# Antibody recognition of a BON domain-containing protein

The target is a BON domain-containing protein from Cellulomonadaceae.

Target sequence: MADLDRARAAKARLRSDLAGRSGVSGVGIARGADGYHVRVNLERESDRTGVPGQVEGVPVDVRVSGTIRAGG

Starting antibody Fv, with heavy chain (HC) and light chain (LC) each numbered sequentially: VH: EVQLVQSGAEVKKPGESLKISCKGSGYTFTRYYIGWVRQMPGKGLEWMGDIQIVLSEATYSEKFKVQVTISADKSISTAYLQWSSLKASDTAMYYCAREDNTGTRISVRYLDYWGQGTLVTVSS VL: DIVMTQTPLSLSVTPGQPASISCRSSQSLLFSGGINFLHWYLQKPGQSPQLLIYKASDRFSGVPDRFSGSGSGTDFTLKISRVEAEDVGVYYCSQVLQSPITFGQGTKVEIK

The two are predicted to dock like this:
Amino acid sequence: MADLDRARAAKARLRSDLAGRSGVSGVGIARGADGYHVRVNLERESDRTGVPGQVEGVPVDVRVSGTIRAGG
Amino acid sequence: EVQLVQSGAEVKKPGESLKISCKGSGYTFTRYYIGWVRQMPGKGLEWMGDIQIVLSEATYSEKFKVQVTISADKSISTAYLQWSSLKASDTAMYYCAREDNTGTRISVRYLDYWGQGTLVTVSS
Amino acid sequence: DIVMTQTPLSLSVTPGQPASISCRSSQSLLFSGGINFLHWYLQKPGQSPQLLIYKASDRFSGVPDRFSGSGSGTDFTLKISRVEAEDVGVYYCSQVLQSPITFGQGTKVEIK
Repeated sequence: MADLDRARAAKARLRSDLAGRSGVSGVGIARGADGYHVRVNLERESDRTGVPGQVEGVPVDVRVSGTIRAGG
Repeated sequence: EVQLVQSGAEVKKPGESLKISCKGSGYTFTRYYIGWVRQMPGKGLEWMGDIQIVLSEATYSEKFKVQVTISADKSISTAYLQWSSLKASDTAMYYCAREDNTGTRISVRYLDYWGQGTLVTVSS
Repeated sequence: DIVMTQTPLSLSVTPGQPASISCRSSQSLLFSGGINFLHWYLQKPGQSPQLLIYKASDRFSGVPDRFSGSGSGTDFTLKISRVEAEDVGVYYCSQVLQSPITFGQGTKVEIK
């Protein structure tokens, strides 16, 4: 987990890396139990290919439109 | 040295619950995913799902989604695979493996280190 | 699901001779940037699987250079230039382009 400044830097980096890629509906920041992480919203599960689970040590949570997540 | 150490073999009856474990060491546990792979007797490998440890976010193969729960306790570097009600068809070897989702730009999800396996036998 | 098909399912090799295993996917595994989302594993008798080749052609750390991977798209090959006794076991290809991750049926390599 990361502080907000690190999460903002990671978001900017990931948004740049995903620029022009179809199926990415958003790149944002979310707060988890242990700090901030980046959230990537995708249109389809097939758009998940290659998306990393972290950027510069900041976790990335990948969400697909219409996906329901069970509580942890 | 990276190690994944799994809990010991289990002999169970249909309808019983079970939770098996996979403890990681020699690396930063929260930086990787842990995947679970089933191998039925005399058969090949089947990916069941994985968990992003740091966020406790599990993803499942549809075949296994309602049959098992994947979880983790990052405070003790341990991932779990759990059944609420075992069936005889759950008899298999179960492996955990470290899944690399960390790539610089493109994550390629290879399973680089594997646990020793947990044999689960379910018989009436 | 992406179906992975291996041929042959079994082969028996004289020590020191080459071996070749084919893996075919039901759809292209070639992704943007020229990366093939295809890996190879070896499961030696009585052992857990171990990673051999990732991204179709890259040898994992500690893997001898007699192992090589090639191919792209839907057709991939694992070659062992000279089979040694410790190379016996079942070889699996795996696609990771999309979930669920899927494996080929396995190819059992034995020594004659």

All structures and binding effects described here are computed predictions, not experimental measurements.

## Step 1

The binder carrying HC p.Leu55Phe + HC p.Ser107Ala is predicted to outperform the starting design and becomes the reference, the design that further changes build on. In CDR-H2, Phe55 keeps leucine's contacts with target Met1, His37, Pro59 and Asp61 and adds Val60. In CDR-H3, Ala107, like serine, rests on target Pro52 and forms a main-chain hydrogen bond with Gly50. HC Tyr33 eases away from target Gly53. The broader ring may cover its patch better, but neither change is tested alone.

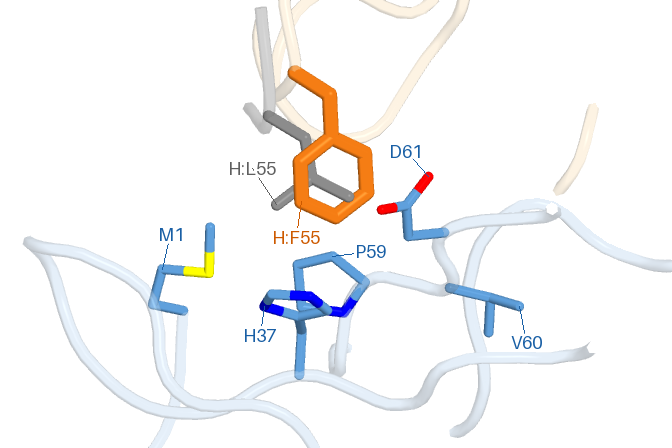
HC p.Leu55Phe, with the old side chain gray, the new one orange, and target Met1, His37, Pro59, Val60 and Asp61 blue. Throughout, dashed lines are the polar contacts of just the one model drawn; some don't hold up in repeat predictions, and the text doesn't count them.

## Step 2

If we introduce HC p.Phe55Leu + HC p.Ala107Ser + LC p.Ile101Arg, we expect much looser binding, and the reference stands. No reliable binding geometry emerges. The variant amounts to the starting design plus an arginine in CDR-L3, where Ile101 has no steady target contact. The charge may therefore act indirectly, by disturbing the antibody's own packing.

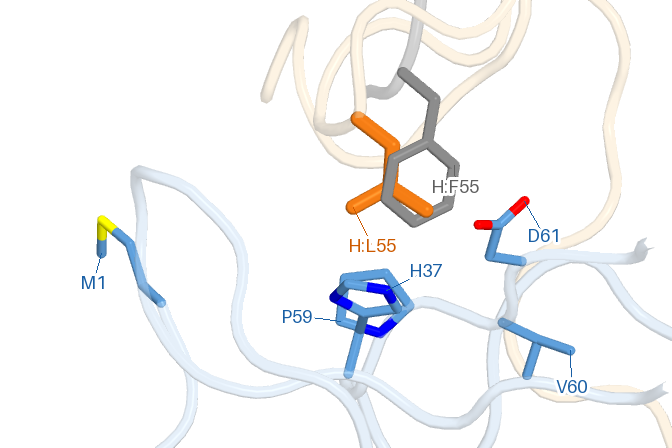
HC p.Phe55Leu beside target Met1, His37, Pro59, Val60 and Asp61.

## Step 3

After HC p.Glu57Lys, the binder is predicted to bind tighter and becomes the reference. Glu57 in CDR-H2 forms a salt bridge with target Arg69 but lies near the negative Asp61. Lysine gives up that bridge, pairs with Asp61 and hydrogen-bonds to the backbone of target Val62. Turning repulsion into attraction apparently outweighs both the lost bridge and the nearby positive charge of target Arg63.

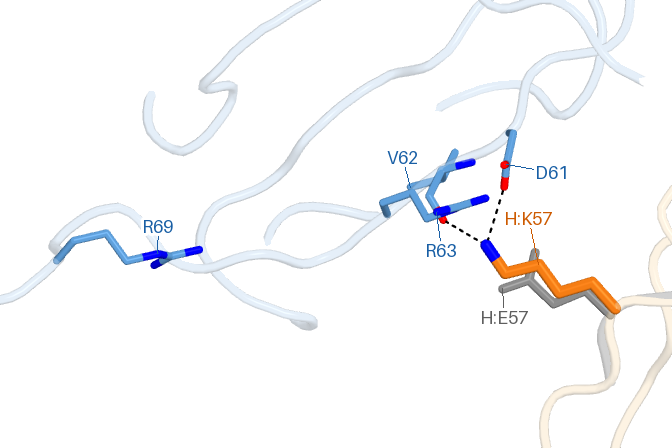
HC p.Glu57Lys beside target Asp61, Val62, Arg63 and Arg69.

## Step 4

With HC p.Arg31Tyr, the modelled complex holds about as before, and the change is not kept. Arg31 in CDR-H1 only grazes target Gln54 and Gly57. Tyrosine settles against Gly57, but that contact alone seems to add little.

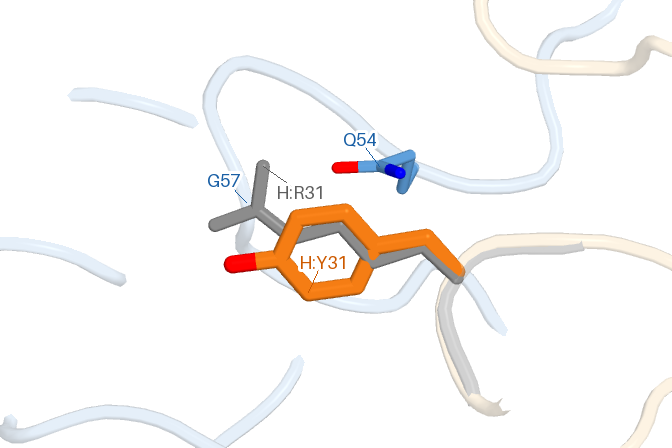
HC p.Arg31Tyr beside target Gln54 and Gly57.

## Step 5

The binder carrying HC p.Phe55Asn + HC p.Ala107Asp + LC p.Phe31Arg is predicted to fall far below the reference and is set aside. It cannot be placed on the target with confidence. Three nonpolar side chains become polar or charged, including the CDR-L1 ring that lies against target Arg21 and Thr49. Lost packing and repulsion from Arg21 are plausible causes, but cannot be separated.

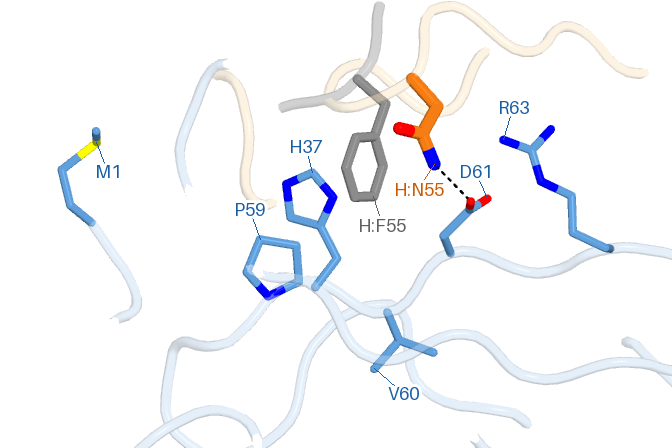
HC p.Phe55Asn beside target Met1, His37, Pro59, Val60, Asp61 and Arg63.

## Step 6

If we introduce HC p.Lys57Arg + HC p.Thr102Ala + LC p.Phe31Leu, predicted binding is much looser, so the reference stays. HC Arg57 keeps the bridge to target Asp61, but loses the Val62 hydrogen bond and presses against the like-charged Arg63. LC Leu31 reaches target Thr49 but not Arg21. HC Ala102 in CDR-H3 still touches target Gln54, which gains a hydrogen bond from the HC Arg31 backbone. Preserving charge or hydrophobicity seems insufficient when shape changes.

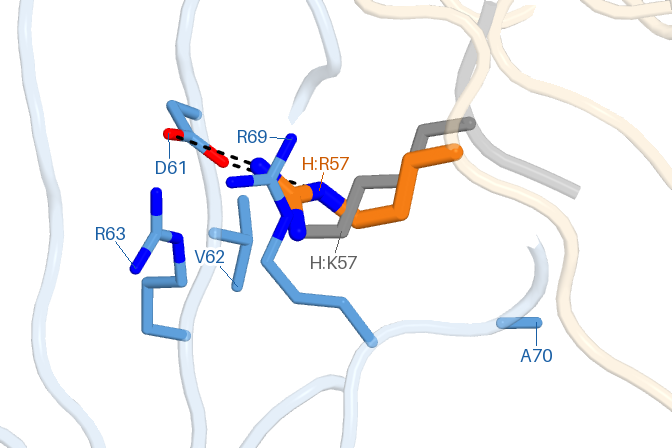
HC p.Lys57Arg beside target Asp61, Val62, Arg63, Arg69 and Ala70.

## Step 7

After HC p.Phe55Ala + HC p.Lys57His + HC p.Ala107His, the binder is expected to bind far more loosely and is discarded. With no dependable pose, any explanation rests on the old contacts. Alanine removes the ring, a mostly neutral histidine is a poor partner for target Asp61, and the other histidine may crowd target Gly50 and Pro52.

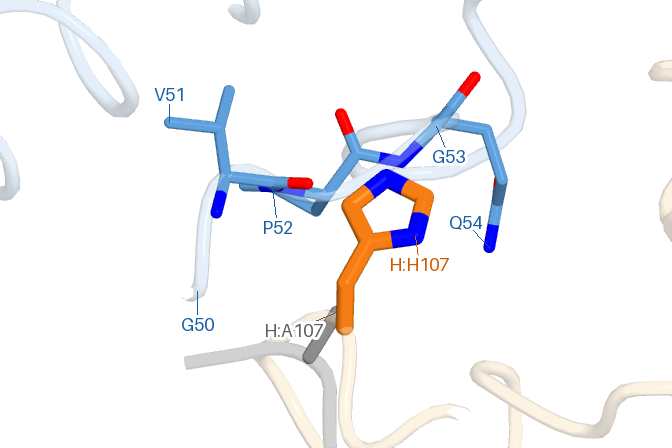
HC p.Ala107His, laid onto the earlier design's pose, beside target Gly50 through Gln54.

## Step 8

Owing to HC p.Phe55Met + LC p.Phe37Ile, the modelled complex weakens greatly, and neither change is kept. HC Met55 retains target His37 and Asp61 but loses Met1, Pro59 and Val60. In CDR-L1, Phe37 covers target Thr49 and Gly50, whereas isoleucine merely brushes Thr49. HC Arg105 also comes near the like-charged target Arg13. Thinner packing at two sites probably contributes to the decline.

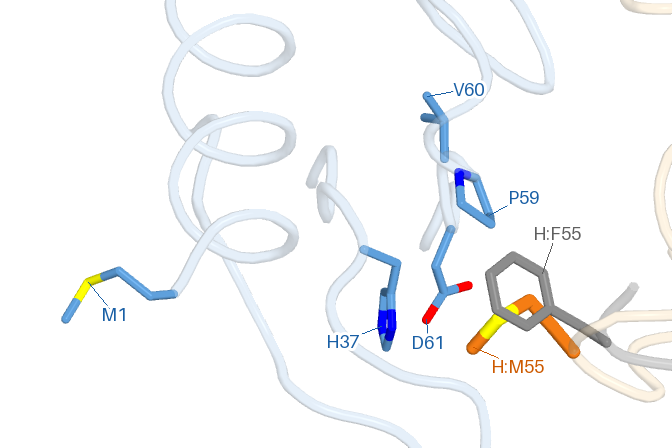
HC p.Phe55Met beside target Met1, His37, Pro59, Val60 and Asp61.

## Step 9

The binder carrying HC p.Arg31Tyr + HC p.Tyr33Phe + LC p.Ile101Phe is predicted to outperform the reference and replaces it. HC Tyr31 meets target Gly57, as it does without benefit in step 4. HC position 33 in CDR-H1 only skims target Gly53 with either ring, and LC position 101 still lacks a steady target contact. The contacts do not explain this gain.

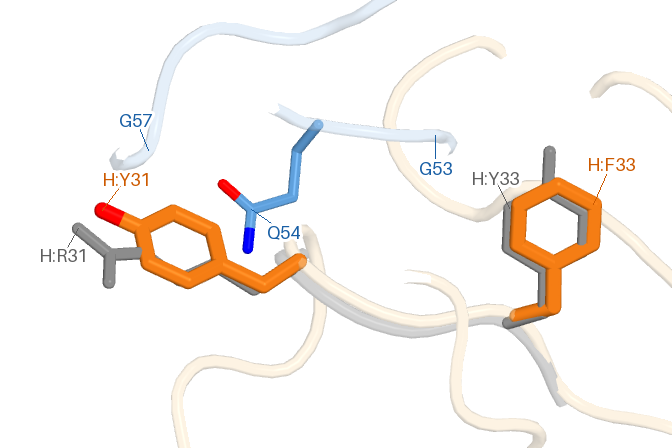
HC p.Arg31Tyr + HC p.Tyr33Phe beside target Gly53, Gln54 and Gly57.

## Step 10

If we introduce HC p.Tyr31His + HC p.Asn101Tyr + LC p.Phe31Asp, we expect much looser binding, and the reference stands. In CDR-H3, Tyr101 gives up asparagine's packing and main-chain hydrogen bond with target Gly53, instead touching Pro52 and Gln54 and bonding to the Gln54 backbone. HC His31 moves from target Gly57 to Gln54, which HC Thr102 releases. LC Asp31 loses target Arg21 and Thr49. The new contacts apparently fail to repay these losses.

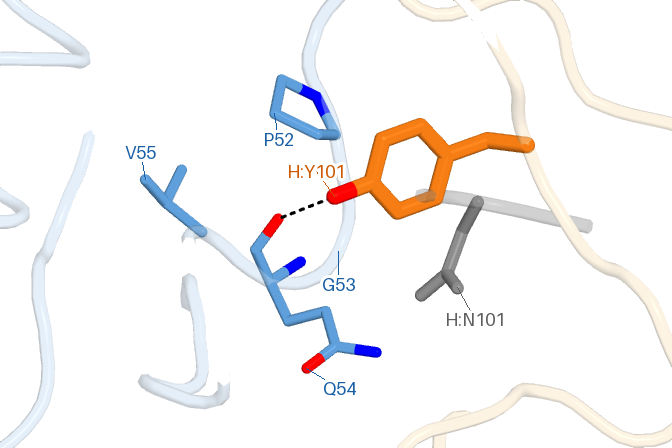
HC p.Asn101Tyr beside target Pro52, Gly53, Gln54 and Val55.

## Step 11

After LC p.Phe37Leu + LC p.Leu97Met, the binder is predicted to bind much as before, and the reference is retained. LC Leu37 loses target Gly50 and hardly reaches Thr49. In CDR-L3, Met97 keeps its backbone hydrogen bond to target Thr49 but not leucine's packing. HC Phe55 loses target Met1, while LC Phe31 picks up target Gly50, perhaps compensating in part.

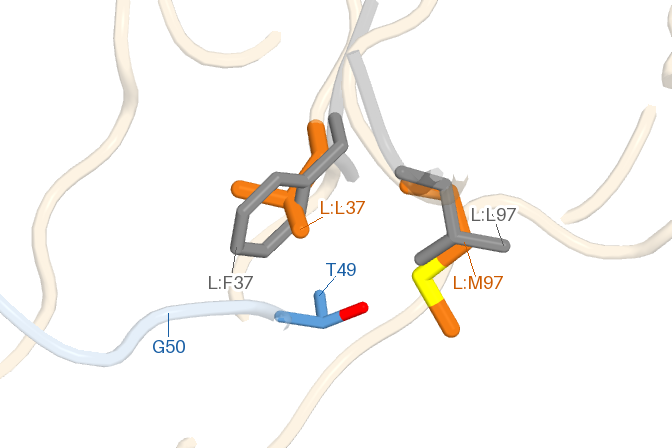
LC p.Phe37Leu + LC p.Leu97Met beside target Thr49 and Gly50.

## Step 12

With HC p.Val108Pro + LC p.Phe37Leu, the computed complex stays about as strong, and the changes are not adopted. Neither valine nor proline at this CDR-H3 position steadily contacts the target. LC Leu37 again only grazes target Thr49, suggesting that the ring's full contact is dispensable.

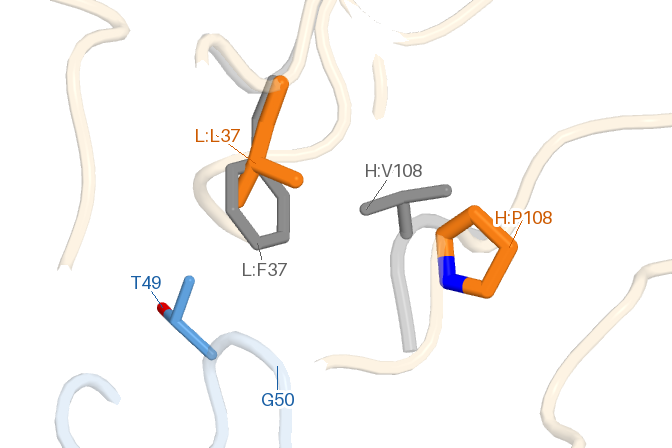
HC p.Val108Pro + LC p.Phe37Leu with target Thr49 and Gly50.

## Step 13

The binder carrying LC p.Phe37Asn is predicted to underperform the reference and is dropped. Like leucine, asparagine loses target Gly50 and scarcely meets Thr49. HC Asn101 also loses its packing against target Gly53, although the HC Tyr31 backbone gains a hydrogen bond to target Gln54. Since leucine is tolerated, nonpolar character at LC position 37 may help support the neighbouring loops.

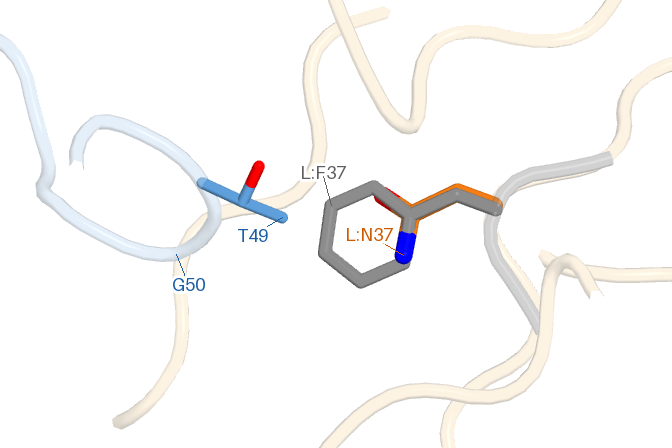
LC p.Phe37Asn beside target Thr49 and Gly50.

## Step 14

If we introduce HC p.Tyr31Phe, predicted binding holds steady, and the reference keeps tyrosine. Both rings lie against target Gly57, so the hydroxyl appears to contribute little.

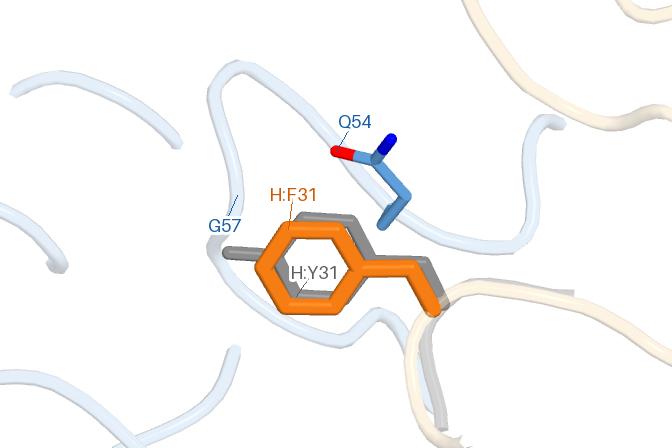
HC p.Tyr31Phe beside target Gln54 and Gly57.

## Step 15

After HC p.Phe55Val + HC p.Ile106Ser + LC p.Phe31Ser, the binder is expected to bind far more loosely and is set aside. Its placement is uncertain. Two contacting rings disappear, along with the CDR-H3 isoleucine that rests on target Gly50. Loss of nonpolar surface is a likely cause, though no single change can be blamed.

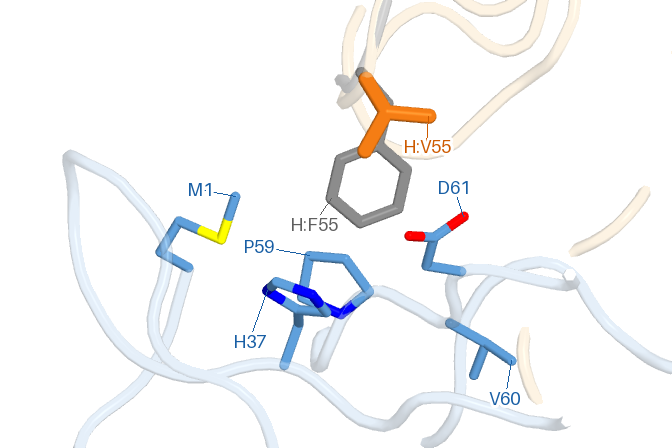
HC p.Phe55Val, laid onto the earlier design's pose, beside target Met1, His37, Pro59, Val60 and Asp61.

## Step 16

With HC p.Thr102Ile + HC p.Ala107Thr, the modelled complex holds about as before, leaving the reference in place. HC Ile102 still meets target Gln54, and HC Thr107 preserves the main-chain bond to target Gly50 and the contact with Pro52. HC Asn101 and Gly103 gain hydrogen bonds to the backbone of target Gly53 and Gln54, respectively, while HC Ile106 loses target Gly50. These shifts may offset each other.

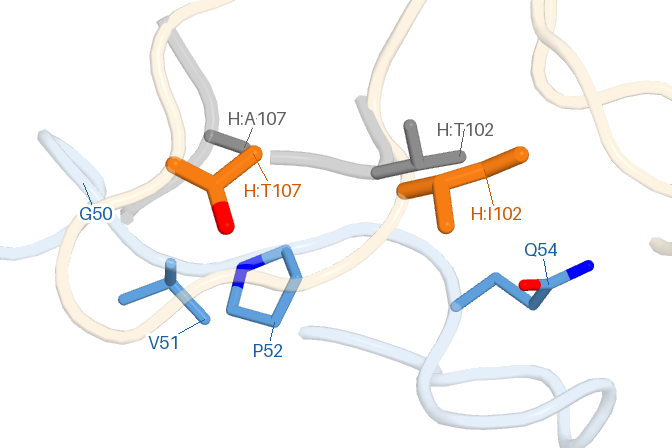
HC p.Thr102Ile + HC p.Ala107Thr beside target Gly50, Val51, Pro52 and Gln54.

## Step 17

The binder carrying HC p.Phe55Leu + LC p.Phe37Leu is predicted to underperform the reference and is not kept. HC Leu55 holds only target Pro59 and Asp61, and LC Leu37 just brushes target Thr49. LC Phe31 loses target Arg21, while HC Phe33 settles onto target Gly53. Because LC Leu37 is tolerated in steps 11 and 12, the missing ring at HC position 55 is the likelier cause.

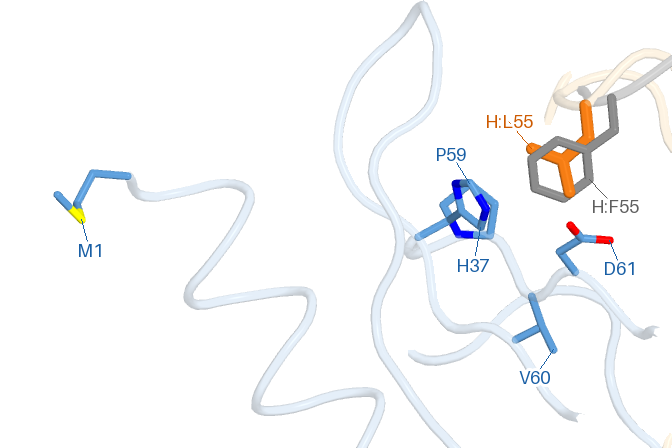
HC p.Phe55Leu beside target Met1, His37, Pro59, Val60 and Asp61.

## The resulting design

The best design overall is the reference from step 9, predicted to bind far better than the start through a confidently modelled interface. It carries HC p.Arg31Tyr + HC p.Tyr33Phe + HC p.Leu55Phe + HC p.Glu57Lys + HC p.Ser107Ala + LC p.Ile101Phe.

Final sequence: VH: EVQLVQSGAEVKKPGESLKISCKGSGYTFTYYFIGWVRQMPGKGLEWMGDIQIVFSKATYSEKFKVQVTISADKSISTAYLQWSSLKASDTAMYYCAREDNTGTRIAVRYLDYWGQGTLVTVSS VL: DIVMTQTPLSLSVTPGQPASISCRSSQSLLFSGGINFLHWYLQKPGQSPQLLIYKASDRFSGVPDRFSGSGSGTDFTLKISRVEAEDVGVYYCSQVLQSPFTFGQGTKVEIK

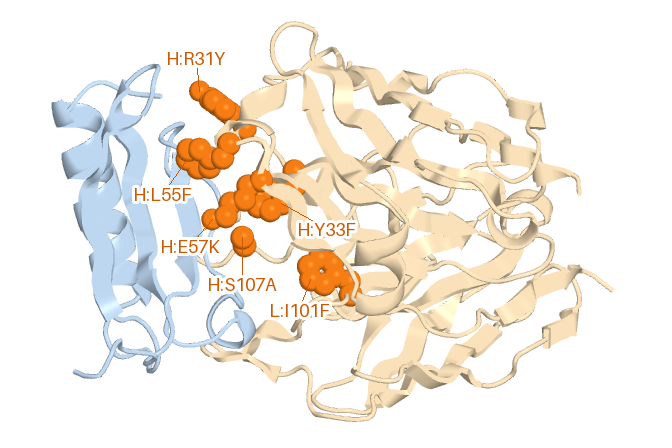
The whole final complex, with the target pale blue, the binder pale orange and side chains that differ from the start as orange spheres.

## What this target wants from a binder

In CDR-H2, the predictions favor phenylalanine at position 55, spread across target Met1, His37 and Pro59 through Asp61, and lysine at 57, paired with target Asp61 and the Val62 backbone. The lysine is the only gain traced to a single change. HC Gln52 bonds to the backbone of target Gly53 and Val60, HC Val54 rests on target Pro59, and HC Arg105 pairs with target Asp17, though none of these three is varied.

Along target Thr49 to Gln54, the predictions favor main-chain hydrogen bonds from HC Asn101, HC Ala107 and LC Leu97, flanked by nonpolar packing from HC Ile106, LC Phe31 and LC Phe37. There is some latitude: in the combinations tried, HC 102 accepts isoleucine, HC 107 threonine, LC 37 leucine and LC 97 methionine. Tyrosine or phenylalanine at HC 31, with phenylalanines at HC 33 and LC 101, is favored as a group.

The predictions argue against glutamate at HC 57, asparagine at LC 37 and arginine at LC 101. They also disfavor removing the rings at HC 55 or LC 31 and placing aspartate or histidine at HC 107, although that evidence comes from combined changes.